Q: What surface does the binder cover on this target, an AlpA family transcriptional regulator from Sphingomonas?

A: The binder, an antibody Fv, covers a helix rich in charged side chains, the loop after it and some nearby strand residues. Every structure and binding effect here is a computational prediction, with no experimental measurement behind it.

Q: Here are the sequences, numbered sequentially along each chain rather than by an antibody scheme.

Target: MTQQAEKSRWEGPLPFTPRMLDADLAALYMGVSRRKFLTRVEQHTYPAPTRDGGNTVWDRHVLDRYLDARSGLA

Starting Fv: VH: EVQLVESGGGLVQPGGSLRLSCAASGYTISDYAMNWVRQAPGKGLEWVGWINAAIGESTYAADFKRRFTFSLDTSKSTAYLQMNSLRAEDTAVYYCAKGSLLDDEDDGDGGVWGQGTLVTVSS VL: DIQMTQSPSSLSASVGDRVTITCSASQDIEEVLNWYQQKPGKAPKVLIYFADNLQSGVPSRFSGSGSGTDFTLTISSLQPEDFATYYCQQSISPFSTFGQGTKVEIK

Predicted structure:
């Protein structure tokens, strides 16, 4: 199941990019399917999630720093 | 065909050291995390940790952090587990395992385990 | 650490029975959960990955379901070769964990 916006907590078009992303939004942000995103998390290629209350979420800035380091921009 | 073969197990005295090898074939080991898992006789599976060369990181379960070190030799397609300060409770079969792959374009796979190598820590 | 609790710890079943094993996570792991089969003296073998994906070469009588915290492995009609110990594993956390195992015995 690629690009499943309906699994996001966000039901319609987002007015802004949230700082804390669930798995669907994190995958969309990284430009990959949910399946590929979670596989890369399982492989530890992508950063691990944190918890927010009881929800599994990714900090967008952590994803940014990860990508910056891999591309040599940091 | 993806294959993992562990070696280097044997008998060692408490306080001793041992290095295990995990020879990989059929894929590029720097593209996937390599997991180490152990199983004491008659017990369940215990995760030891992982190493991922693509990001230069390793993580160890707390009980192993100071005593075990992972490394890779990508030119030999081999992962290593260096074990120091061994204790009787470290007696186990040690496995290496490649993680899952789930891809949008191809059928995924759930990864692969080696056959294991026995480490016995005894006086 | 995320704790994985399997139920039951063991069971006895006859050939042809439907067997259900559950695995509960102490916190949300999405679908990043695998099921393994292990026979005595052998390495674990992947049955199901990412909660419900059947590994190639595994018979279709095996199936997985669940997401979040509660997961189920089902064997629709138990065969003699299915008597083994089954484990679940989460890998969403940097600190992966296994369930304690479920031994399925012939009776």
């Amino acid at each position: 199941m690629t690009q499943q916006a309906e699994k996001s907590r966000w039901e319609g078009p987002l007015p802004f990019t949230p700082r804390m992303l669930d798995a669907d939004l994190a995958a969309l942000y990284m430009g990959v399917s949910r399946r590929k995103f979670l596989t890369r998390v399982e492989q530890h290629t992508y950063p691990a999630p944190t918890r927010d209350g009881g929800n599994t979420v990714w900090d967008r800035h952590v994803l940014d720093r990860y990508l910056d380091a891999r591309s040599g921009l940091a | 065909e993806v294959q993992l073969v562990e070696s280097g197990g044997g008998l060692v005295q408490p306080g001793g050291s041992l290095r295990l090898s995990c020879a990989a074939s059929g894929y590029t080991i720097s593209d996937y995390a390599m997991n180490w898992v152990r199983q004491a006789p008659g017990k369940g599976l215990e995760w030891v940790g992982w190493i991922n060369a693509a990001i230069g990181e390793s993580t160890y379960a707390a009980d192993f952090k100071r005593r075990f070190t992972f490394s890779l030799d990508t030119s030999k397609s081999t992962a290593y587990l260096q074990m120091n300060s061994l204790r009787a409770e470290d007696t186990a079969v040690y496995y290496c395992a490649k993680g899952s792959l789930l891809d949008d374009e191809d059928d995924g796979d759930g990864g692969v385990w080696g056959q294991g190598t026995l480490v016995t820590v005894s006086s | 650490d995320i704790q994985m609790t399997q139920s039951p710890s063991s069971l006895s079943a006859s050939v042809g029975d439907r067997v259900t094993i559950t695995c509960s996570a102490s916190q949300d792991i999405e679908e990043v959960l695998n099921w393994y089969q292990q026979k005595p003296g052998k390495a674990p073998k992947v049955l199901i990955y990412f909660a419900d994906n059947l590994q190639s070469g595994v018979p279709s009588r095996f199936s997985g379901s669940g997401s979040g915290t509660d997961f189920t492995l089902t064997i629709s009609s138990l065969q003699p070769e299915d008597f083994a110990t089954y484990y679940c594993q989460q890998s969403i956390s940097p600190f992966s964990t296994f369930g304690q195992g479920t031994k399925v015995e012939i009776k």

Each mutant is compared with the baseline, the best design so far. What does light-chain D28G do?

A: It scores level with the baseline, which stays. Glycine gives up side-chain contact with target T56 but keeps the backbone hydrogen bond, suggesting that aspartate's side chain adds little here.

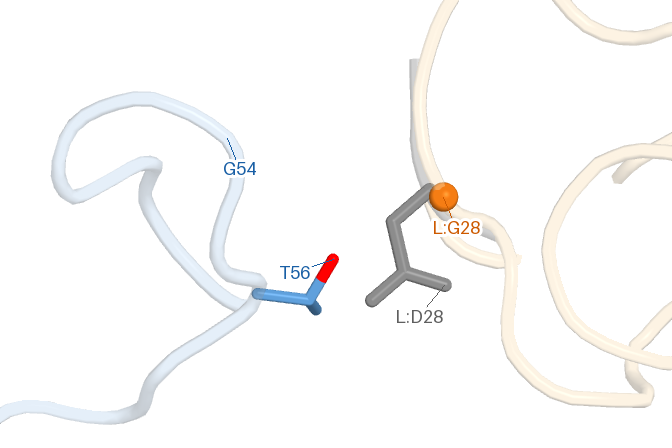
Light-chain D28G near target G54 and T56, with the old side chain gray, the new one orange and target residues blue. Each close-up shows one of several predicted models, with close polar atoms joined by dashes; some don't hold up in repeat predictions, and the text doesn't count them.

Q: And heavy-chain A33F and W50T with light-chain S91K?

A: That mutant scores far below the baseline. The original residues meet target Q43, H44 and E42, respectively. The mutant cannot be placed reliably on the target, and no single substitution can be blamed.

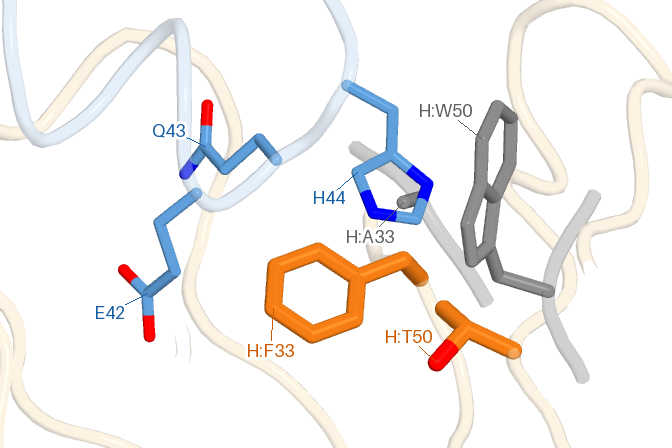
Heavy-chain A33F and W50T beside target E42, Q43 and H44.

Q: What about heavy-chain W50H alone?

A: It scores below the baseline. Tryptophan lies against target H44 and hydrogen-bonds to it, whereas with histidine the binding position is uncertain. The larger ring probably helps seat the antibody.

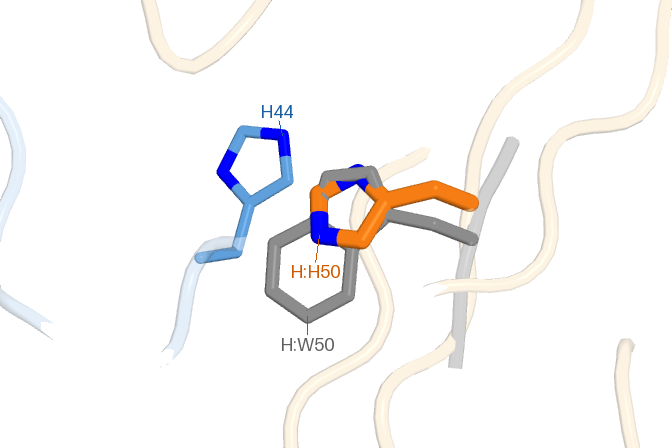
Heavy-chain W50H beside target H44.

Q: How does heavy-chain Y32R fare?

A: Below the baseline. Tyrosine rests against target Q43, which arginine only grazes, and heavy-chain S100 loses its backbone hydrogen bond to target E42. A flat ring may support this end of the helix better than a flexible, charged chain.

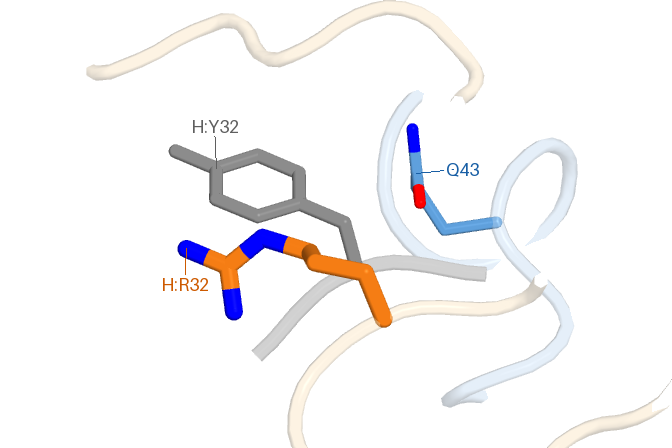
Heavy-chain Y32R beside target Q43.

Q: What happens with light-chain E30L?

A: It scores above the baseline and replaces it. Glutamate forms a salt bridge with target R34; leucine instead nestles against target L38, T56 and W58. Covering that largely nonpolar patch appears to be worth more than the charge pair. Elsewhere, heavy-chain E105 gains a salt bridge with target K36, while heavy-chain A33 loses its contacts with target Q43.

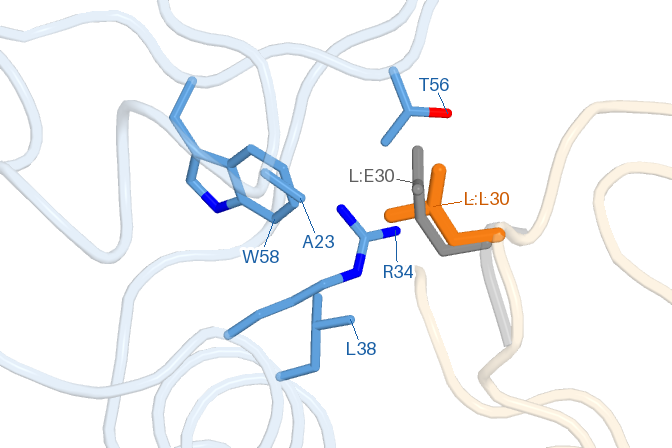
Light-chain E30L among target A23, R34, L38, T56 and W58.

Q: Next, heavy-chain N52L with light-chain L30E and P94A?

A: Together they score far below the baseline. Light-chain glutamate 30 regains target R34 but leaves T56 and W58, and light-chain alanine 94 hardly reaches target A48, which proline touches. Heavy-chain leucine 52 adds contact with target T45. Undoing E30L plausibly contributes, though the three effects cannot be separated.

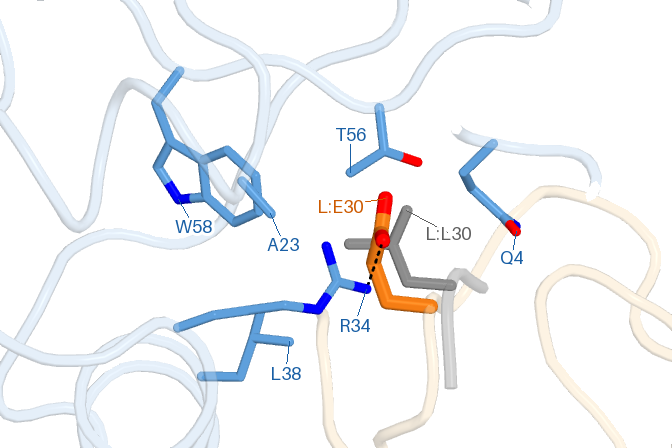
Light-chain L30E among target A23, R34, L38, T56 and W58.

Q: And light-chain D28Y?

A: This scores below the baseline. Aspartate 28 now hydrogen-bonds to target T56 through its side chain, and to R51 and T56 through its backbone. Tyrosine loses all of these bonds. Since glycine is tolerated in the starting design, bulk that displaces the backbone seems the likelier problem.

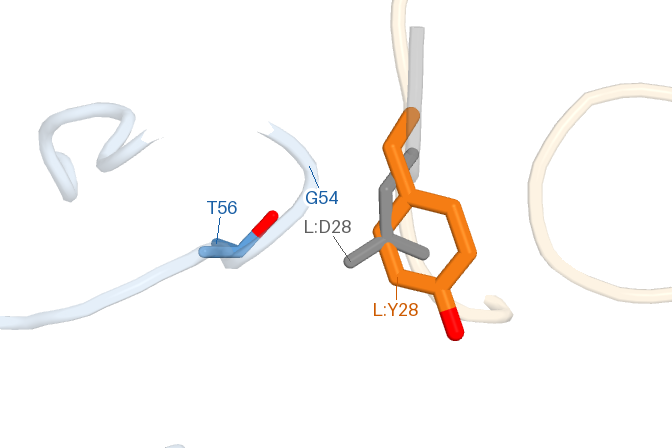
Light-chain D28Y near target G54 and T56.

Q: What does heavy-chain L102D do?

A: The mutant scores above the baseline and is carried forward. Leucine only skims target T39 at this stage, while aspartate lies against target R40 and forms a salt bridge with it. An acid plausibly suits this basic stretch of helix. The pose also shifts: heavy-chain Y32 and A33 regain target Q43, while the heavy-chain E105 salt bridge and light-chain D28 backbone bonds disappear.

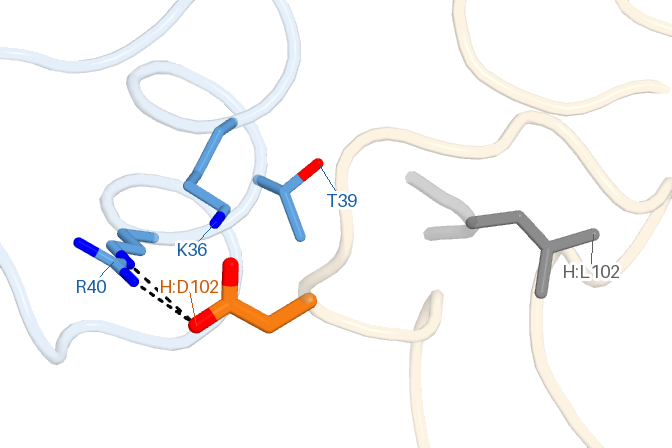
Heavy-chain L102D near target K36, T39 and R40, with the old binder laid onto the new pose.

Q: And heavy-chain A53D?

A: It ties with the baseline and is not kept. Neither residue makes lasting contact with the target, so the added charge apparently finds no partner.

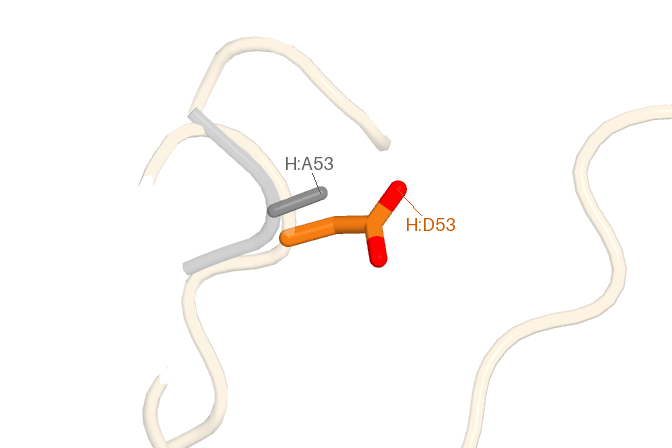
Heavy-chain A53D, with no target residue close enough to draw.

Q: How about heavy-chain E105D?

A: It scores about the same, leaving the baseline in place. In this pose, neither the longer acid nor the shorter one holds on to the target.

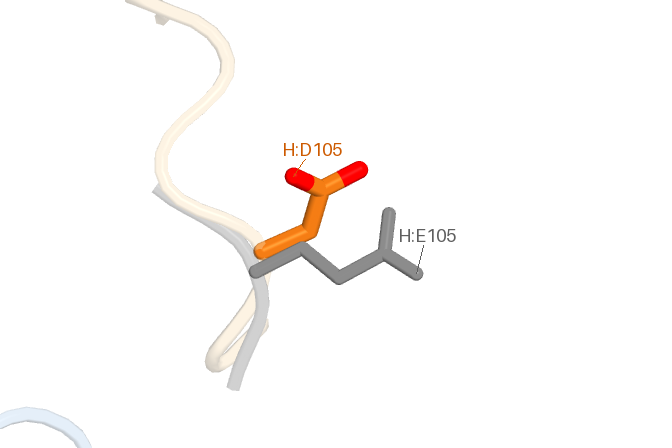
Heavy-chain E105D, with no target residue near enough to show.

Q: What about heavy-chain E57S, G99Y and E105D together?

A: They score above the baseline, and all three are kept. Tyrosine 99 settles against target E42, where glycine makes only glancing contact. Light-chain S91 also gains a hydrogen bond to that glutamate, and heavy-chain I55 reaches target H44. Heavy-chain positions 57 and 105 stay clear of the target, and E105D alone is neutral. Filling space beside E42 is thus a plausible explanation, but no mutant isolates G99Y.

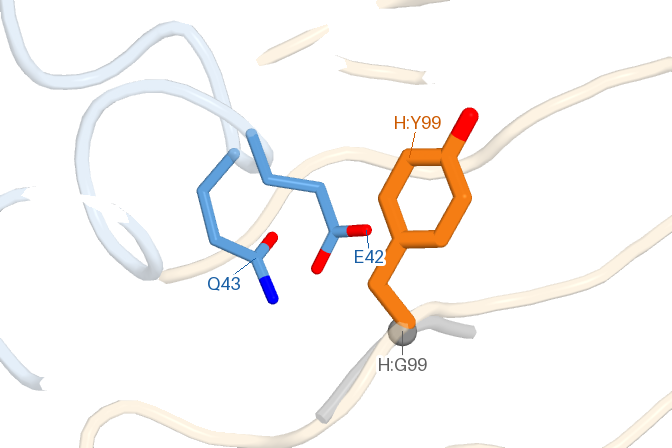
Heavy-chain G99Y beside target E42 and Q43.

Q: What happens with heavy-chain D102F?

A: It scores below the baseline. Phenylalanine touches target R35 and makes a backbone hydrogen bond to target T39, but the R40 salt bridge is gone. Aspartate outscores both leucine and phenylalanine here, which points to a preference for negative charge.

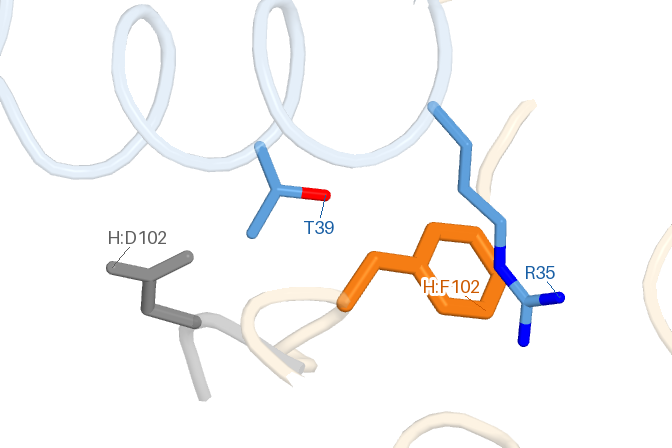
Heavy-chain D102F near target R35 and T39, with the old binder laid onto the new pose.

Q: And light-chain L30H?

A: It scores on a par with the baseline, so leucine stays. Histidine still covers target T56 and W58, trades L38 for A23 and hydrogen-bonds to the T56 backbone. Reaching this patch may matter more than being strictly nonpolar.

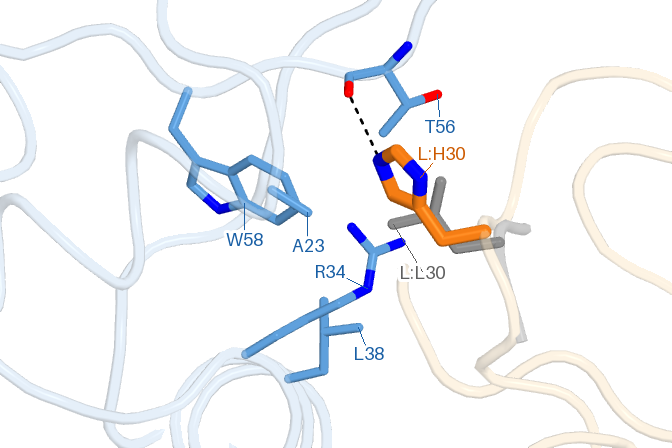
Light-chain L30H among target A23, R34, L38, T56 and W58.

Q: How do light-chain D28F, E31D and Y49W fare together?

A: Far below the baseline. Phenylalanine loses the hydrogen bond to target T56. The shorter acid at 31 keeps its salt bridge with target R34 but no longer touches L38, and tryptophan meets target R35 as tyrosine does. Light-chain V32 and F50 also lose contact with target E42 and R35, respectively. The ring at 28 echoes D28Y, but the loss belongs to the combination.

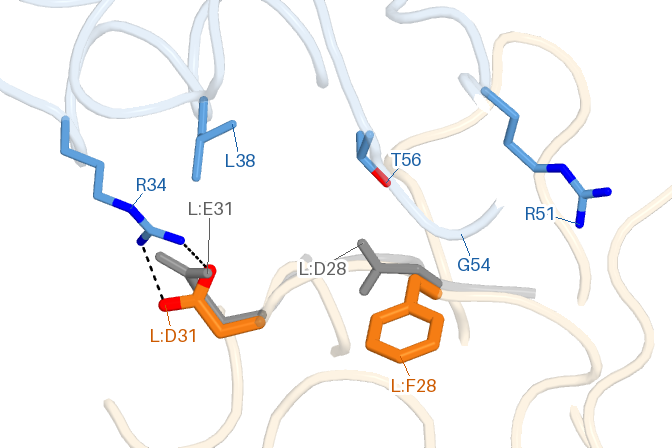
Light-chain D28F and E31D near target R34, L38, R51, G54 and T56.

Q: What does heavy-chain S100Y do?

A: The mutant scores below the baseline. Tyrosine keeps the backbone bond to target Q43 and touches T39, but gives up serine's hydrogen bond to target R35. Heavy-chain Y32 also parts from target Q43, and light-chain F50 from target E42, suggesting that the ring crowds its neighbors.

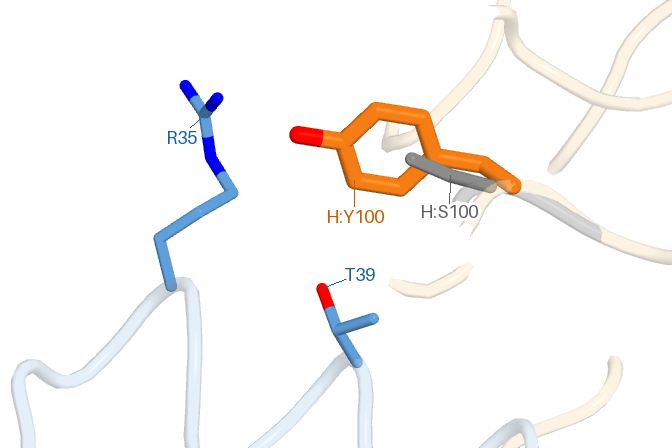
Heavy-chain S100Y near target R35 and T39.

Q: And light-chain P94Q?

A: It scores even with the baseline and is set aside. Proline rests on target A48, while glutamine only brushes H44 and A48, so that contact seems to contribute little.

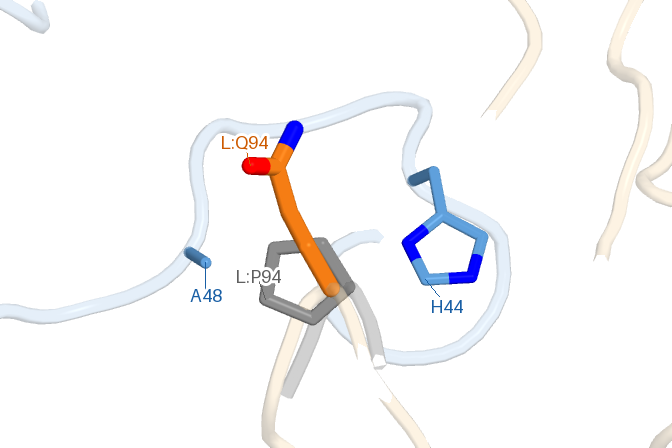
Light-chain P94Q near target H44 and A48.

Q: What about light-chain N34F?

A: It matches the baseline, so asparagine remains. A hydrogen bond to target E42 gives way to contact with the ring, while heavy-chain S100 gains a bond to that glutamate and heavy-chain A33 loses one to target Q43. The exchanges may roughly cancel.

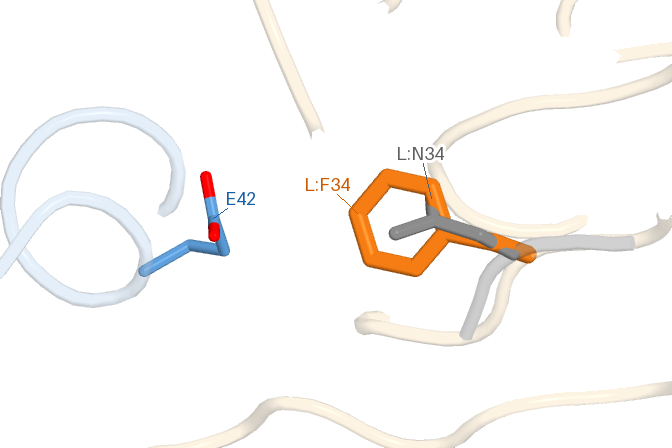
Light-chain N34F beside target E42.

Q: And light-chain V32I?

A: It scores below the baseline. Both side chains sit against target L38 and E42, so the contacts do not explain the drop.

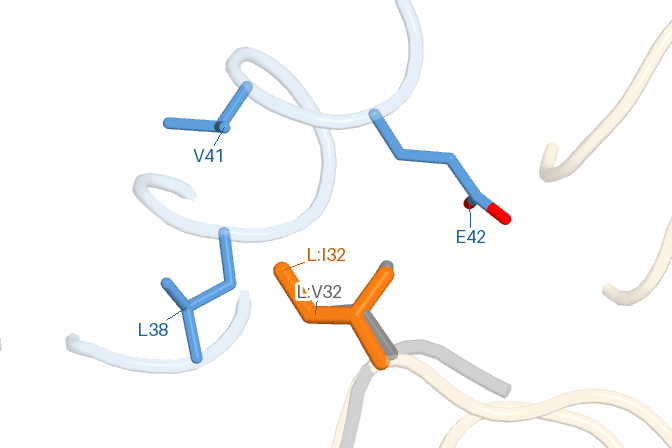
Light-chain V32I near target L38, V41 and E42.

Q: Which design comes out best overall?

A: The one carrying light-chain E30L and heavy-chain E57S, G99Y, L102D and E105D. It scores far above the start, with a confidently predicted interface.

Its sequence: VH: EVQLVESGGGLVQPGGSLRLSCAASGYTISDYAMNWVRQAPGKGLEWVGWINAAIGSSTYAADFKRRFTFSLDTSKSTAYLQMNSLRAEDTAVYYCAKYSLDDDDDDGDGGVWGQGTLVTVSS VL: DIQMTQSPSSLSASVGDRVTITCSASQDILEVLNWYQQKPGKAPKVLIYFADNLQSGVPSRFSGSGSGTDFTLTISSLQPEDFATYYCQQSISPFSTFGQGTKVEIK

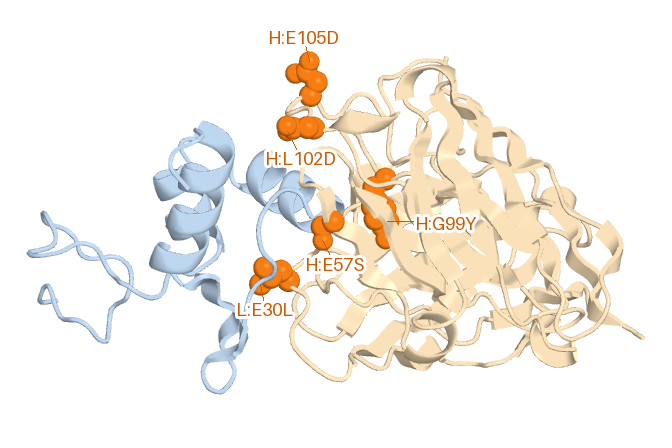
The whole final complex, with the target pale blue, the binder pale orange and side chains that differ from the start as orange spheres.

Q: What does this target want from a binder?

A: The predictions favor acids facing the helix's basic residues. Heavy-chain D102 pairs with target R40, the best-supported case, while heavy-chain D104, heavy-chain D106 and light-chain E31 pair with target K36, R35 and R34, respectively. At light-chain 30, they favor leucine or histidine reaching target T56 and W58.

Around target E42, Q43 and H44, they favor aromatics at heavy-chain 32 and 50, and possibly 99. Heavy-chain 100 does better as a small, hydrogen-bonding serine, and light-chain 32 as valine.

The predictions argue against large rings at light-chain 28 and heavy-chain 100, nonpolar residues at heavy-chain 102, arginine at heavy-chain 32 and shrinking heavy-chain W50. The single substitutions tried at heavy-chain 53 and 105 and light-chain 34 and 94 make little difference to predicted binding.